# Fitting a two-helix minibinder to an HxlR-type protein

A glycine, the one residue with no side chain, sits among the alanines of an exposed helix in our target, an HTH hxlR-type domain-containing protein. That helix and a neighboring helical stretch form most of the site for a 64-residue minibinder.

Target sequence: MNTDHRSGCPINLSLEVFGDRWSLIILRDMIFGGRRHFRELLNGSIEGIASNILADRLKRLMELGMLTKADDPSHKQKAIYSLTEMAISLVPILAHLGAWGRVWLPVTEELSIRAELLEKGGPPMWEQFMDDLRHEHLGAPGRASGPTVRAILQAGYEAVVARKALGAVRDPA

Starting binder: NKSEKEKLVLEAVKSARKLVSEMVDYFQKKKDDDDDDDDDDGAIEVLREFSEYLNEIEAEVKKN

Structure prediction before any mutation:
Amino acid sequence: MNTDHRSGCPINLSLEVFGDRWSLIILRDMIFGGRRHFRELLNGSIEGIASNILADRLKRLMELGMLTKADDPSHKQKAIYSLTEMAISLVPILAHLGAWGRVWLPVTEELSIRAELLEKGGPPMWEQFMDDLRHEHLGAPGRASGPTVRAILQAGYEAVVARKALGAVRDPA
Amino acid sequence: NKSEKEKLVLEAVKSARKLVSEMVDYFQKKKDDDDDDDDDDGAIEVLREFSEYLNEIEAEVKKN
């Protein structure tokens, strides 16, 4: 991709990294969804990413230093993608982006709960999330105790999804 | 069916409560070991509010 830098504005430069429709969504799915294989990213895409777009964006993100790719020792014929520190540092940005979307846009309850918990948890939760990701993706030392932040966010999502499914059965109208 | 969906909700709530309780314990121990930080208290408060939300979901299931 030709990234002609129109300005040295940090916002402009950031948009040249993740300002397309898919790059930040892929990063979101890796960070919040824990998806690290091509098949997981493809099949788990709620927005319906096409395989050729996914392949192109993963390649671009690697060229930009956001991701690395290696052979997965537990899945001999699958590659595993890892977030770099550059990508992990997006956690506070995603928290703020989600908070903005929750105020202004027509969010769904089940997807909003994860954004709400992260937003309200603030810097201590964001720092913990980034440390969890550093352990998982970069081999940093793990924590002695406590669940990952992703596990908490996922549990909130699952509780809301289950409640909505029950509501649909109780009120088929 | 309704019974299966009710069971799934109650299991999800139980699992979420357990994780929330463990995370509160973690932040409490972190706060005790480090300099006191008002942000850590805020995270604990948010997690406890989430636990109350889970209680409301459980009550909704058991009500009907």
């Amino acid at each position: 991709m030709n990234t002609d830098h129109r300005s040295g504005c940090p916002i402009n430069l950031s948009l040249e990294v993740f300002g397309d429709r898919w790059s930040l969504i892929i990063l979101r799915d890796m960070i919040f969804g824990g998806r690290r294989h091509f098949r997981e990213l493809l099949n788990g895409s709620i927005e319906g990413i096409a395989s050729n777009i996914l392949a192109d964006r993963l390649k671009r993100l690697m060229e930009l230093g956001m991701l690395t790719k290696a052979d997965d020792p537990s899945h001999k014929q699958k590659a595993i993608y890892s977030l770099t520190e550059m990508a992990i540092s997006l956690v506070p940005i995603l928290a703020h982006l989600g908070a903005w979307g929750r105020v202004w846009l027509p969010v769904t309850e089940e997807l909003s709960i994860r954004a709400e918990l992260l937003e309200k948890g603030g810097p201590p939760m964001w720092e913990q999330f980034m440390d969890d990701l550093r352990h998982e993706h970069l081999g940093a030392p793990g924590r002695a105790s406590g669940p990952t932040v992703r596990a908490i966010l996922q549990a909130g999502y699952e509780a809301v999804v289950a409640r909505k499914a029950l509501g649909a059965v109780r009120d088929p109208a | 069916n309704k019974s299966e969906k009710e069971k799934l909700v109650l299991e999800a709530v139980k699992s979420a409560r357990k994780l929330v309780s463990e995370m509160v314990d973690y932040f409490q121990k972190k706060k005790d070991d480090d300099d006191d930080d008002d942000d850590d208290d805020g995270a604990i408060e948010v997690l406890r509010e989430f636990s109350e939300y889970l209680n409301e979901i459980e009550a909704e299931v058991k009500k009907n």

Every structure here is computed, and every effect comes from comparing predicted interfaces, not from measurement. Each mutant is built on and compared with the parent sequence, the best design up to that point. Mutations always refer to the binder.

## Along both binder helices

L19F+Y53L: keep or toss, going by predicted binding? Toss; it is far worse. In the parent sequence, L19 rests against target P147 and A151, while Y53 hydrogen-bonds to target E109 and R163 and touches V160. Leucine cannot make those bonds, and phenylalanine may crowd its site. The mutant cannot be placed reliably on the target, so neither explanation can be checked.

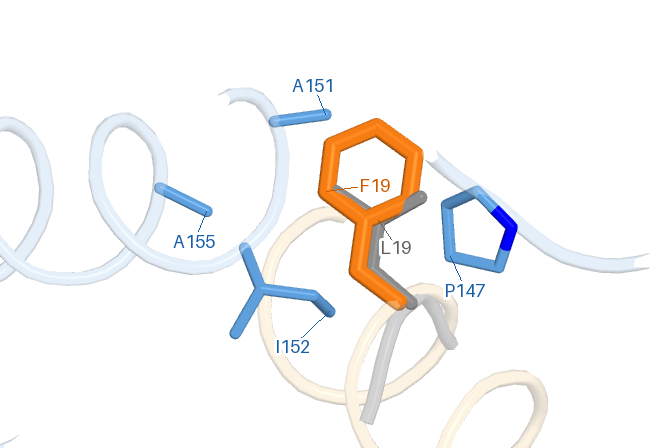
L19F near target P147, A151, I152 and A155, with the old side chain gray, the new one orange and target residues blue. These views use one predicted model apiece and draw its polar contacts as dashes; the text follows the consensus of the predictions, so the two can differ.

True or false: A12L+E22Y is predicted to favor binding. False; it changes little. L12 adds target E158 to the alanine's contact with A159. Y22 stays against target P147, reaches G146 and hydrogen-bonds to the S145 backbone. However, binder K5, E6 and V9 all leave target L166, so gains and losses may cancel.

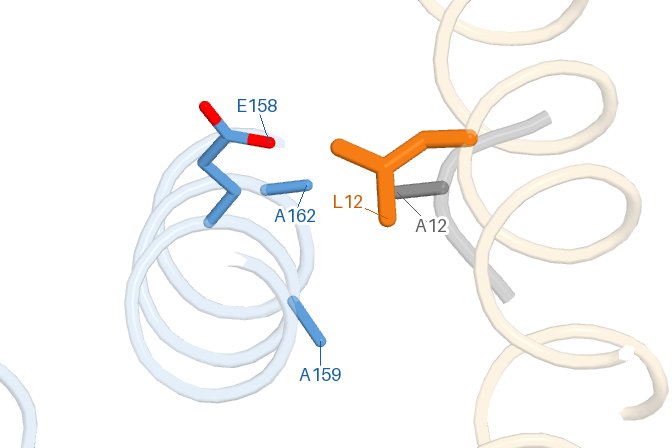
A12L beside target E158, A159 and A162.

Does E6Q+A43M weaken or strengthen the modelled association? It weakens it. Neutral Q6 still touches target L166 but gives up the salt bridge to R170. M43 extends from target P124 to M125, while binder Y26 loses target Q128 and binder F27 loses P124. The methionine may be displacing its aromatic neighbors, though either mutation could be responsible.

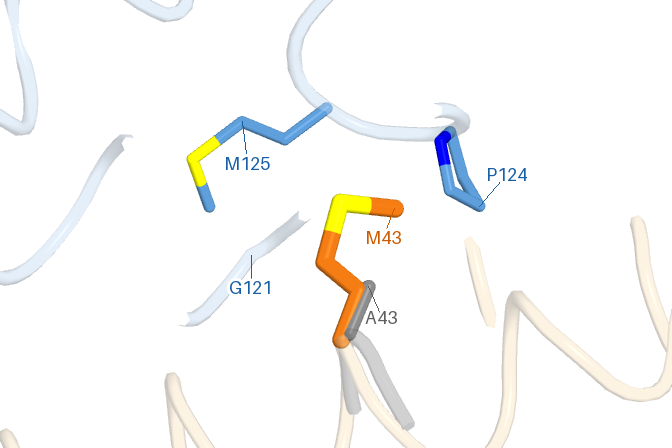
A43M beside target G121, P124 and M125.

Is E22H+V46I predicted to lose or gain affinity? It loses a great deal. Binder E22 lies against target P147, and V46 against target K120. One mutation trades a carboxylate for a ring and the other adds a carbon, but without a dependable model of the complex, contacts cannot explain the drop.

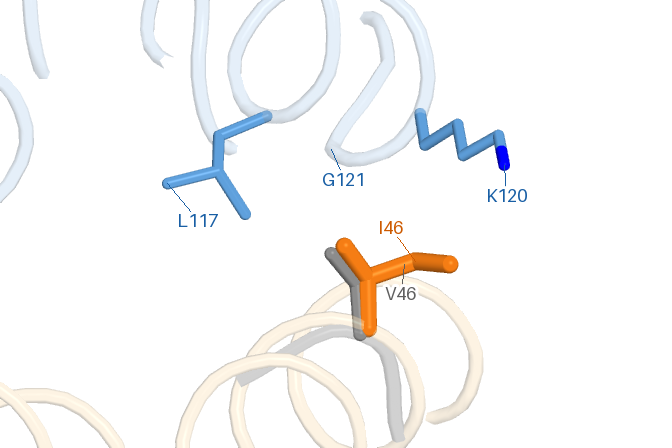
V46I near target L117, K120 and G121.

## Around target L166 and P124

What is the expected effect of E6I+N64L on binding? Essentially none. I6 forfeits the salt bridge to target R170 and only grazes L166. L64 lies against both, where asparagine merely brushed R170. The new nonpolar contact may offset the lost charge pair, and the parent sequence stays.

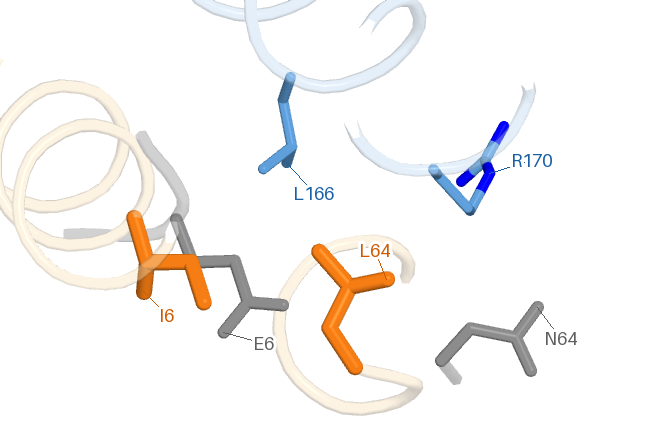
E6I and N64L beside target L166 and R170.

Should we keep or toss K5E+D40Y? Keep; predicted binding improves. E5 retains the lysine's contacts with target L166 and V169 but drops A165. Y40 settles against target P124, which aspartate hardly reached, and binder F27 gains target M125. Aromatic rings stack well on proline, and a negative charge may suit this arginine-rich target helix. We cannot divide the credit, and both mutations enter the parent sequence.

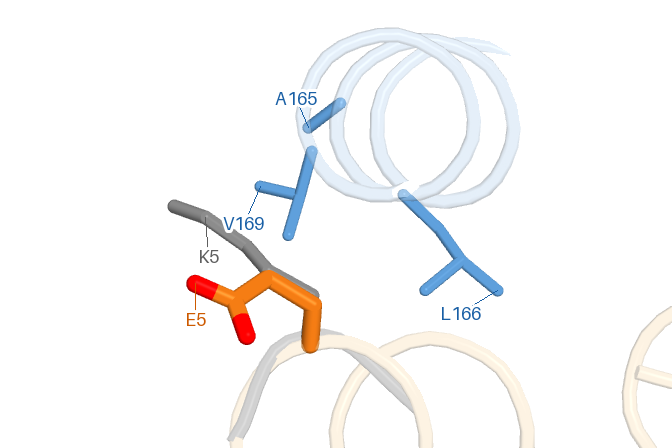
K5E beside target A165, L166 and V169.

## The target's alanine-rich helix and the Q128 patch

True or false: the model favors L54Q+I57V for binding. False; it strongly disfavors the pair. Position 54 only skims target A159 as either residue, and V57 touches target R163 as isoleucine did. Those contacts do not explain the loss. Perhaps a polar glutamine and a smaller valine loosen the binder's own core.

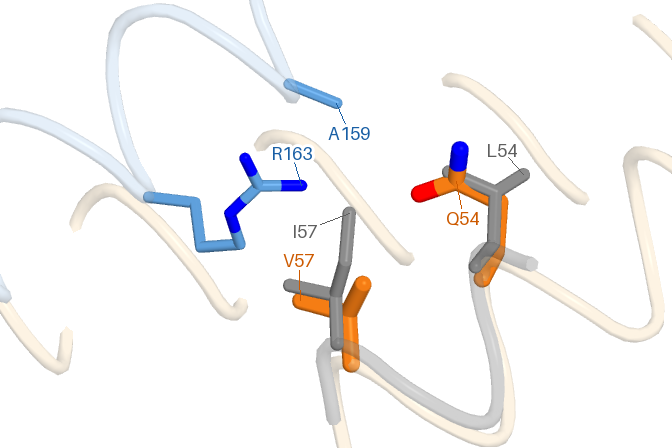
L54Q and I57V near target A159 and R163.

Does V9F+Y26E weaken or strengthen the predicted association? It does neither. F9 keeps the valine's contacts with target A162 and L166 and adds R163. E26 stays near target R143 but loses the tyrosine's hydrogen bond to Q128, which binder K30 now supplies. Compensation may hide a cost here, and neither mutation is retained.

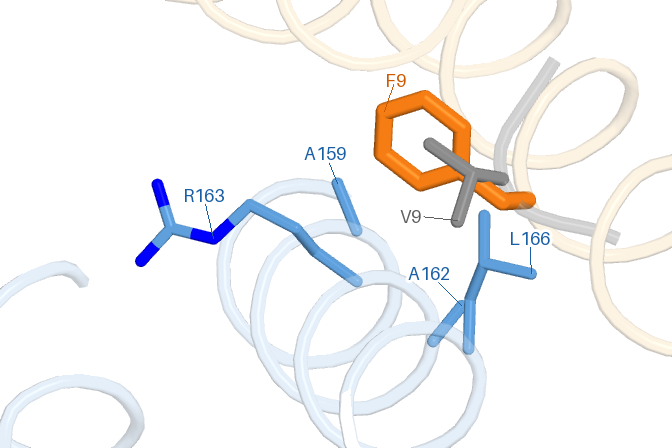
V9F among target A159, A162, R163 and L166.

Would Y26E+F27D lose or gain affinity in the model? It loses heavily. The parent's Y26 touches target Q128 and R143, and F27 covers target M125 and Q128. With both rings replaced by acids, no trustworthy complex emerges. Since Y26E was tolerated alongside V9F, suspicion falls on placing aspartate against methionine, or on losing both rings at once.

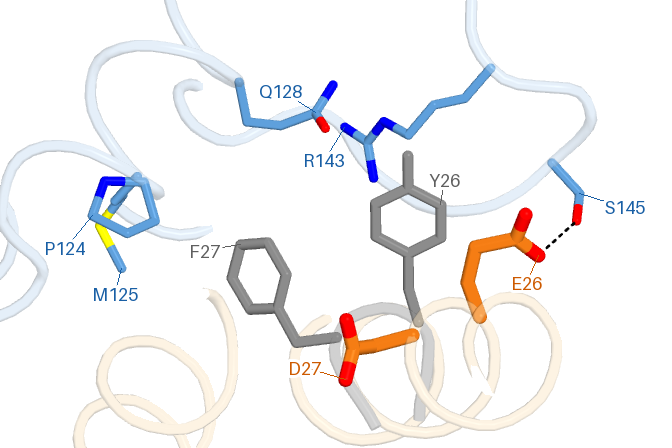
Y26E and F27D near target P124, M125, Q128, R143 and S145.

## Facing target K120 and I152

What should we expect L8I+V46I to do to binding? Very little. Position 8 remains at the fringe of target A162, and I46 keeps target K120 while losing G121. V46I can evidently be tolerated, which points to E22H, or that combination, as the earlier problem, although the parent sequence has since changed.

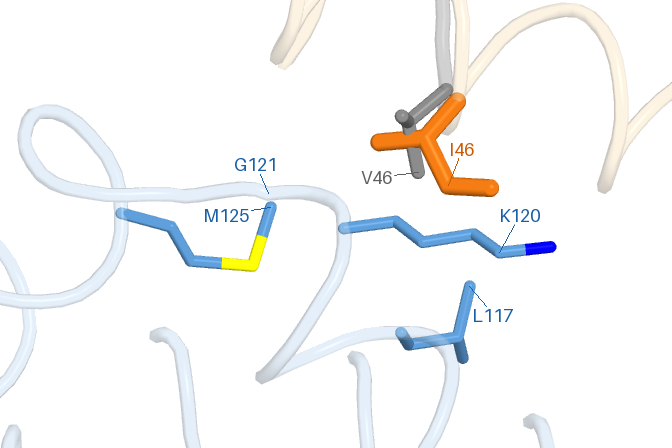
V46I beside target L117, K120, G121 and M125.

M23Q+L47V: keep or toss? Toss; computed binding worsens. M23 nestles among target P147, V149 and I152. Glutamine loses V149 and hydrogen-bonds to target Q128, while binder Y26 loses its own bond to that residue. The shorter V47 scarcely reaches target M125, which leucine contacted well. A new hydrogen bond apparently does not repay the lost nonpolar contact.

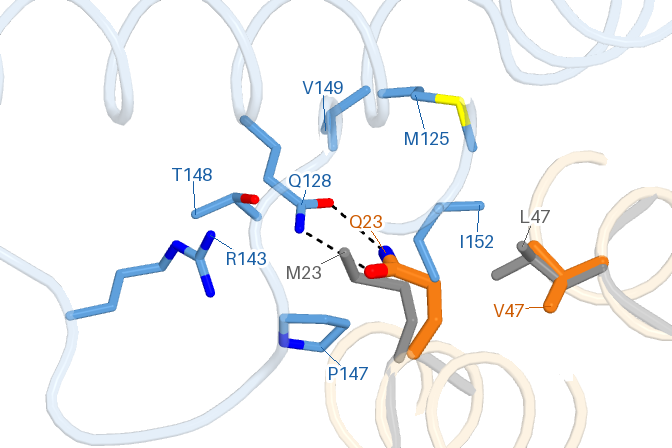
M23Q and L47V among target M125, Q128, R143, P147, T148, V149 and I152.

True or false: K2F+V46A should favor binding, according to the prediction. True. Position 2 has no consistent target contact before or after. A46 keeps target K120 and lets go of G121, while binder E49 gains a salt bridge to K120, L47 reaches target L117, and L19 reaches target I152. A smaller residue may let the helix settle closer, though an indirect effect of F2 cannot be excluded. Both mutations are carried forward.

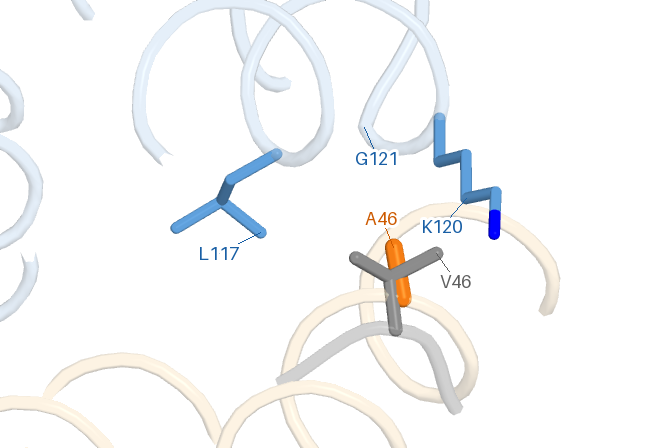
V46A beside target L117, K120 and G121.

Does E6I+A16L weaken or strengthen the computed association? It weakens it. I6 touches target L166 and R170 without the salt bridge. L16 adds target I152 to the alanine's contact with A155, but binder L19 loses target A151 and I152. Because E6I was tolerated alongside N64L, crowding by L16 is plausible, although this mutant lacks that possible compensation.

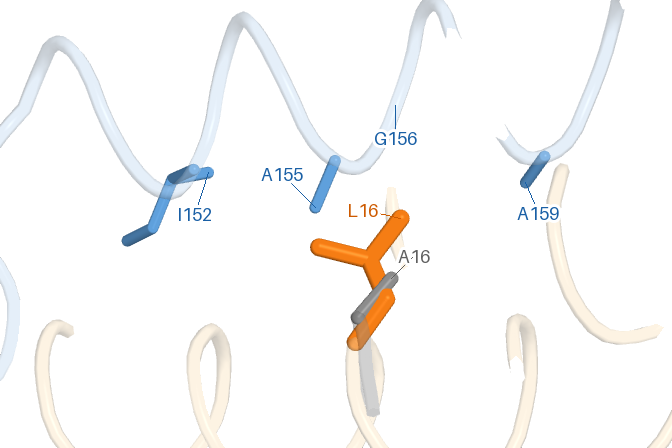
A16L beside target I152, A155, G156 and A159.

## The second binder helix

Is D39K+F50Y predicted to lose or gain affinity? It gains. K39 makes less contact with target P124 than aspartate did. Y50 preserves the phenylalanine's contacts with target I113, L117, I152 and G156, and its hydroxyl comes within hydrogen-bonding reach of the backbone at I152, L153 and G156. The glycine leaves that backbone accessible, offering a polar partner in an oily pocket. This is the likelier source of the gain, though it is not tested alone. Both mutations join the parent sequence.

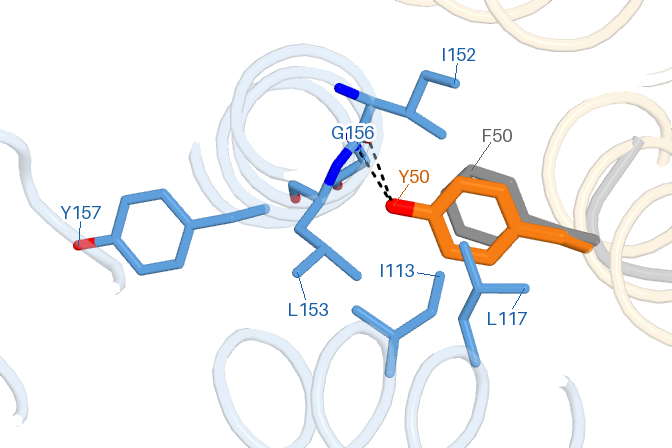
F50Y among target I113, L117, I152, L153, G156 and Y157.

What is the expected effect of A43P+E60D? Binding stays about the same. P43 adds target P124 to the alanine's contact with G121. The shorter D60 preserves the salt bridge to target R163, with less nonpolar contact, and makes a backbone hydrogen bond to R170. Either acid seems adequate, and the parent sequence stands.

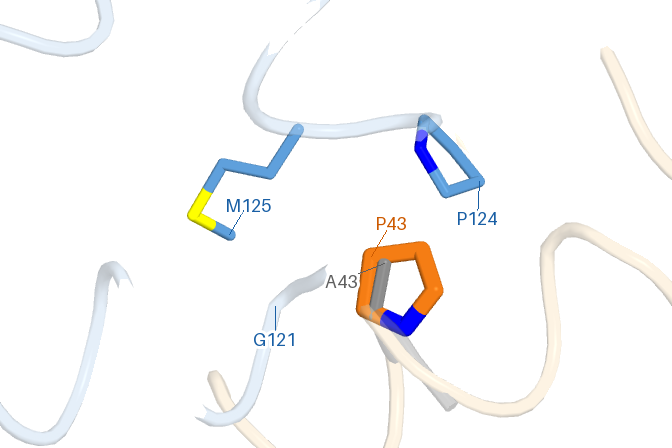
A43P beside target G121, P124 and M125.

Y53F+V61A: would the prediction have us keep or toss it? Either; binding hardly moves, so the parent sequence remains. F53 loses the hydrogen bond to target E109 but keeps I113 and picks up V160. A61 loses target L166 while retaining its backbone bond to R170. Unlike the hydroxyl at 50, which faces into a pocket, the one at 53 meets a glutamate that water could presumably satisfy instead.

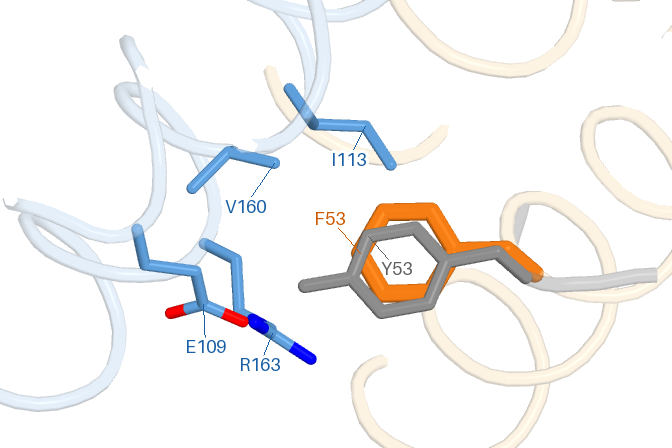
Y53F near target E109, I113, V160 and R163.

True or false: A43P+N64Q is expected to favor binding. False; there is no appreciable change. P43 again touches target G121 and P124, and Q64 lies against target R170 just as asparagine does. Proline's extra contact brings no evident benefit in either pairing, and neither mutation is adopted.

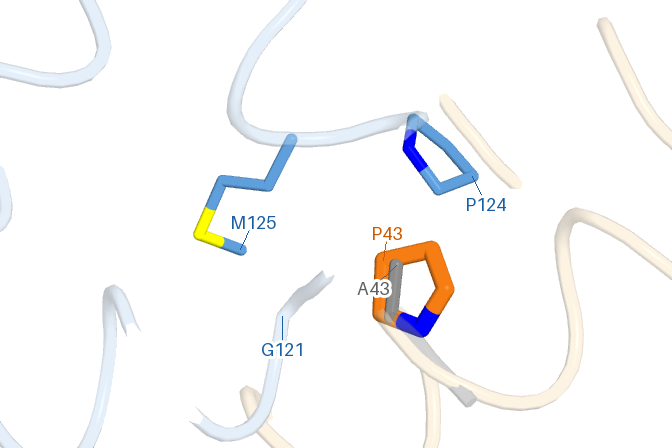
A43P near target G121, P124 and M125.

## What the target asks of a binder

The best design carries K2F+K5E+D39K+D40Y+V46A+F50Y. Its predicted binding is far better than that of the start, and its interface is modelled with confidence.

Final binder: NFSEEEKLVLEAVKSARKLVSEMVDYFQKKKDDDDDDDKYDGAIEALREYSEYLNEIEAEVKKN

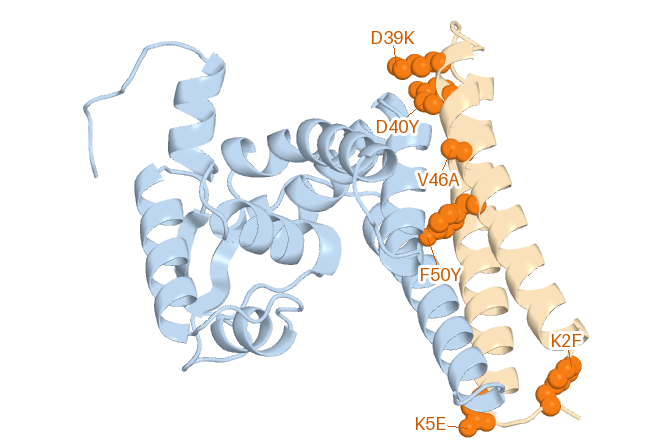
The final complex, with the target pale blue, the binder pale orange and side chains that differ from the start as orange spheres.

Because mutations came in pairs, individual preferences are inferences. The predictions favor a tyrosine at binder position 50, with its ring against target I113 and L117 and its hydroxyl at the backbone near G156. Around it they favor nonpolar coverage: M23 on target V149 and I152, L47 on L117 and M125, and aromatic F27 and Y40 over the P124 patch. Binder L19, L54 and I57 are best left alone, and position 53 accepts either tyrosine or phenylalanine.

Small residues seem to suit binder positions 16 and 46, and alanine or proline suits 43. At the edges, binder acids at 6, 49 and 60 pair with target R170, K120 and R163, although the bridge from position 6 appears replaceable.

The predictions argue against extra bulk at binder 16 or 43, histidine at 22, acids at both 26 and 27, and polar or shorter replacements for the hydrophobic residues at 23, 47, 54 and 57. They favor a new contact mainly when its neighbors can keep theirs.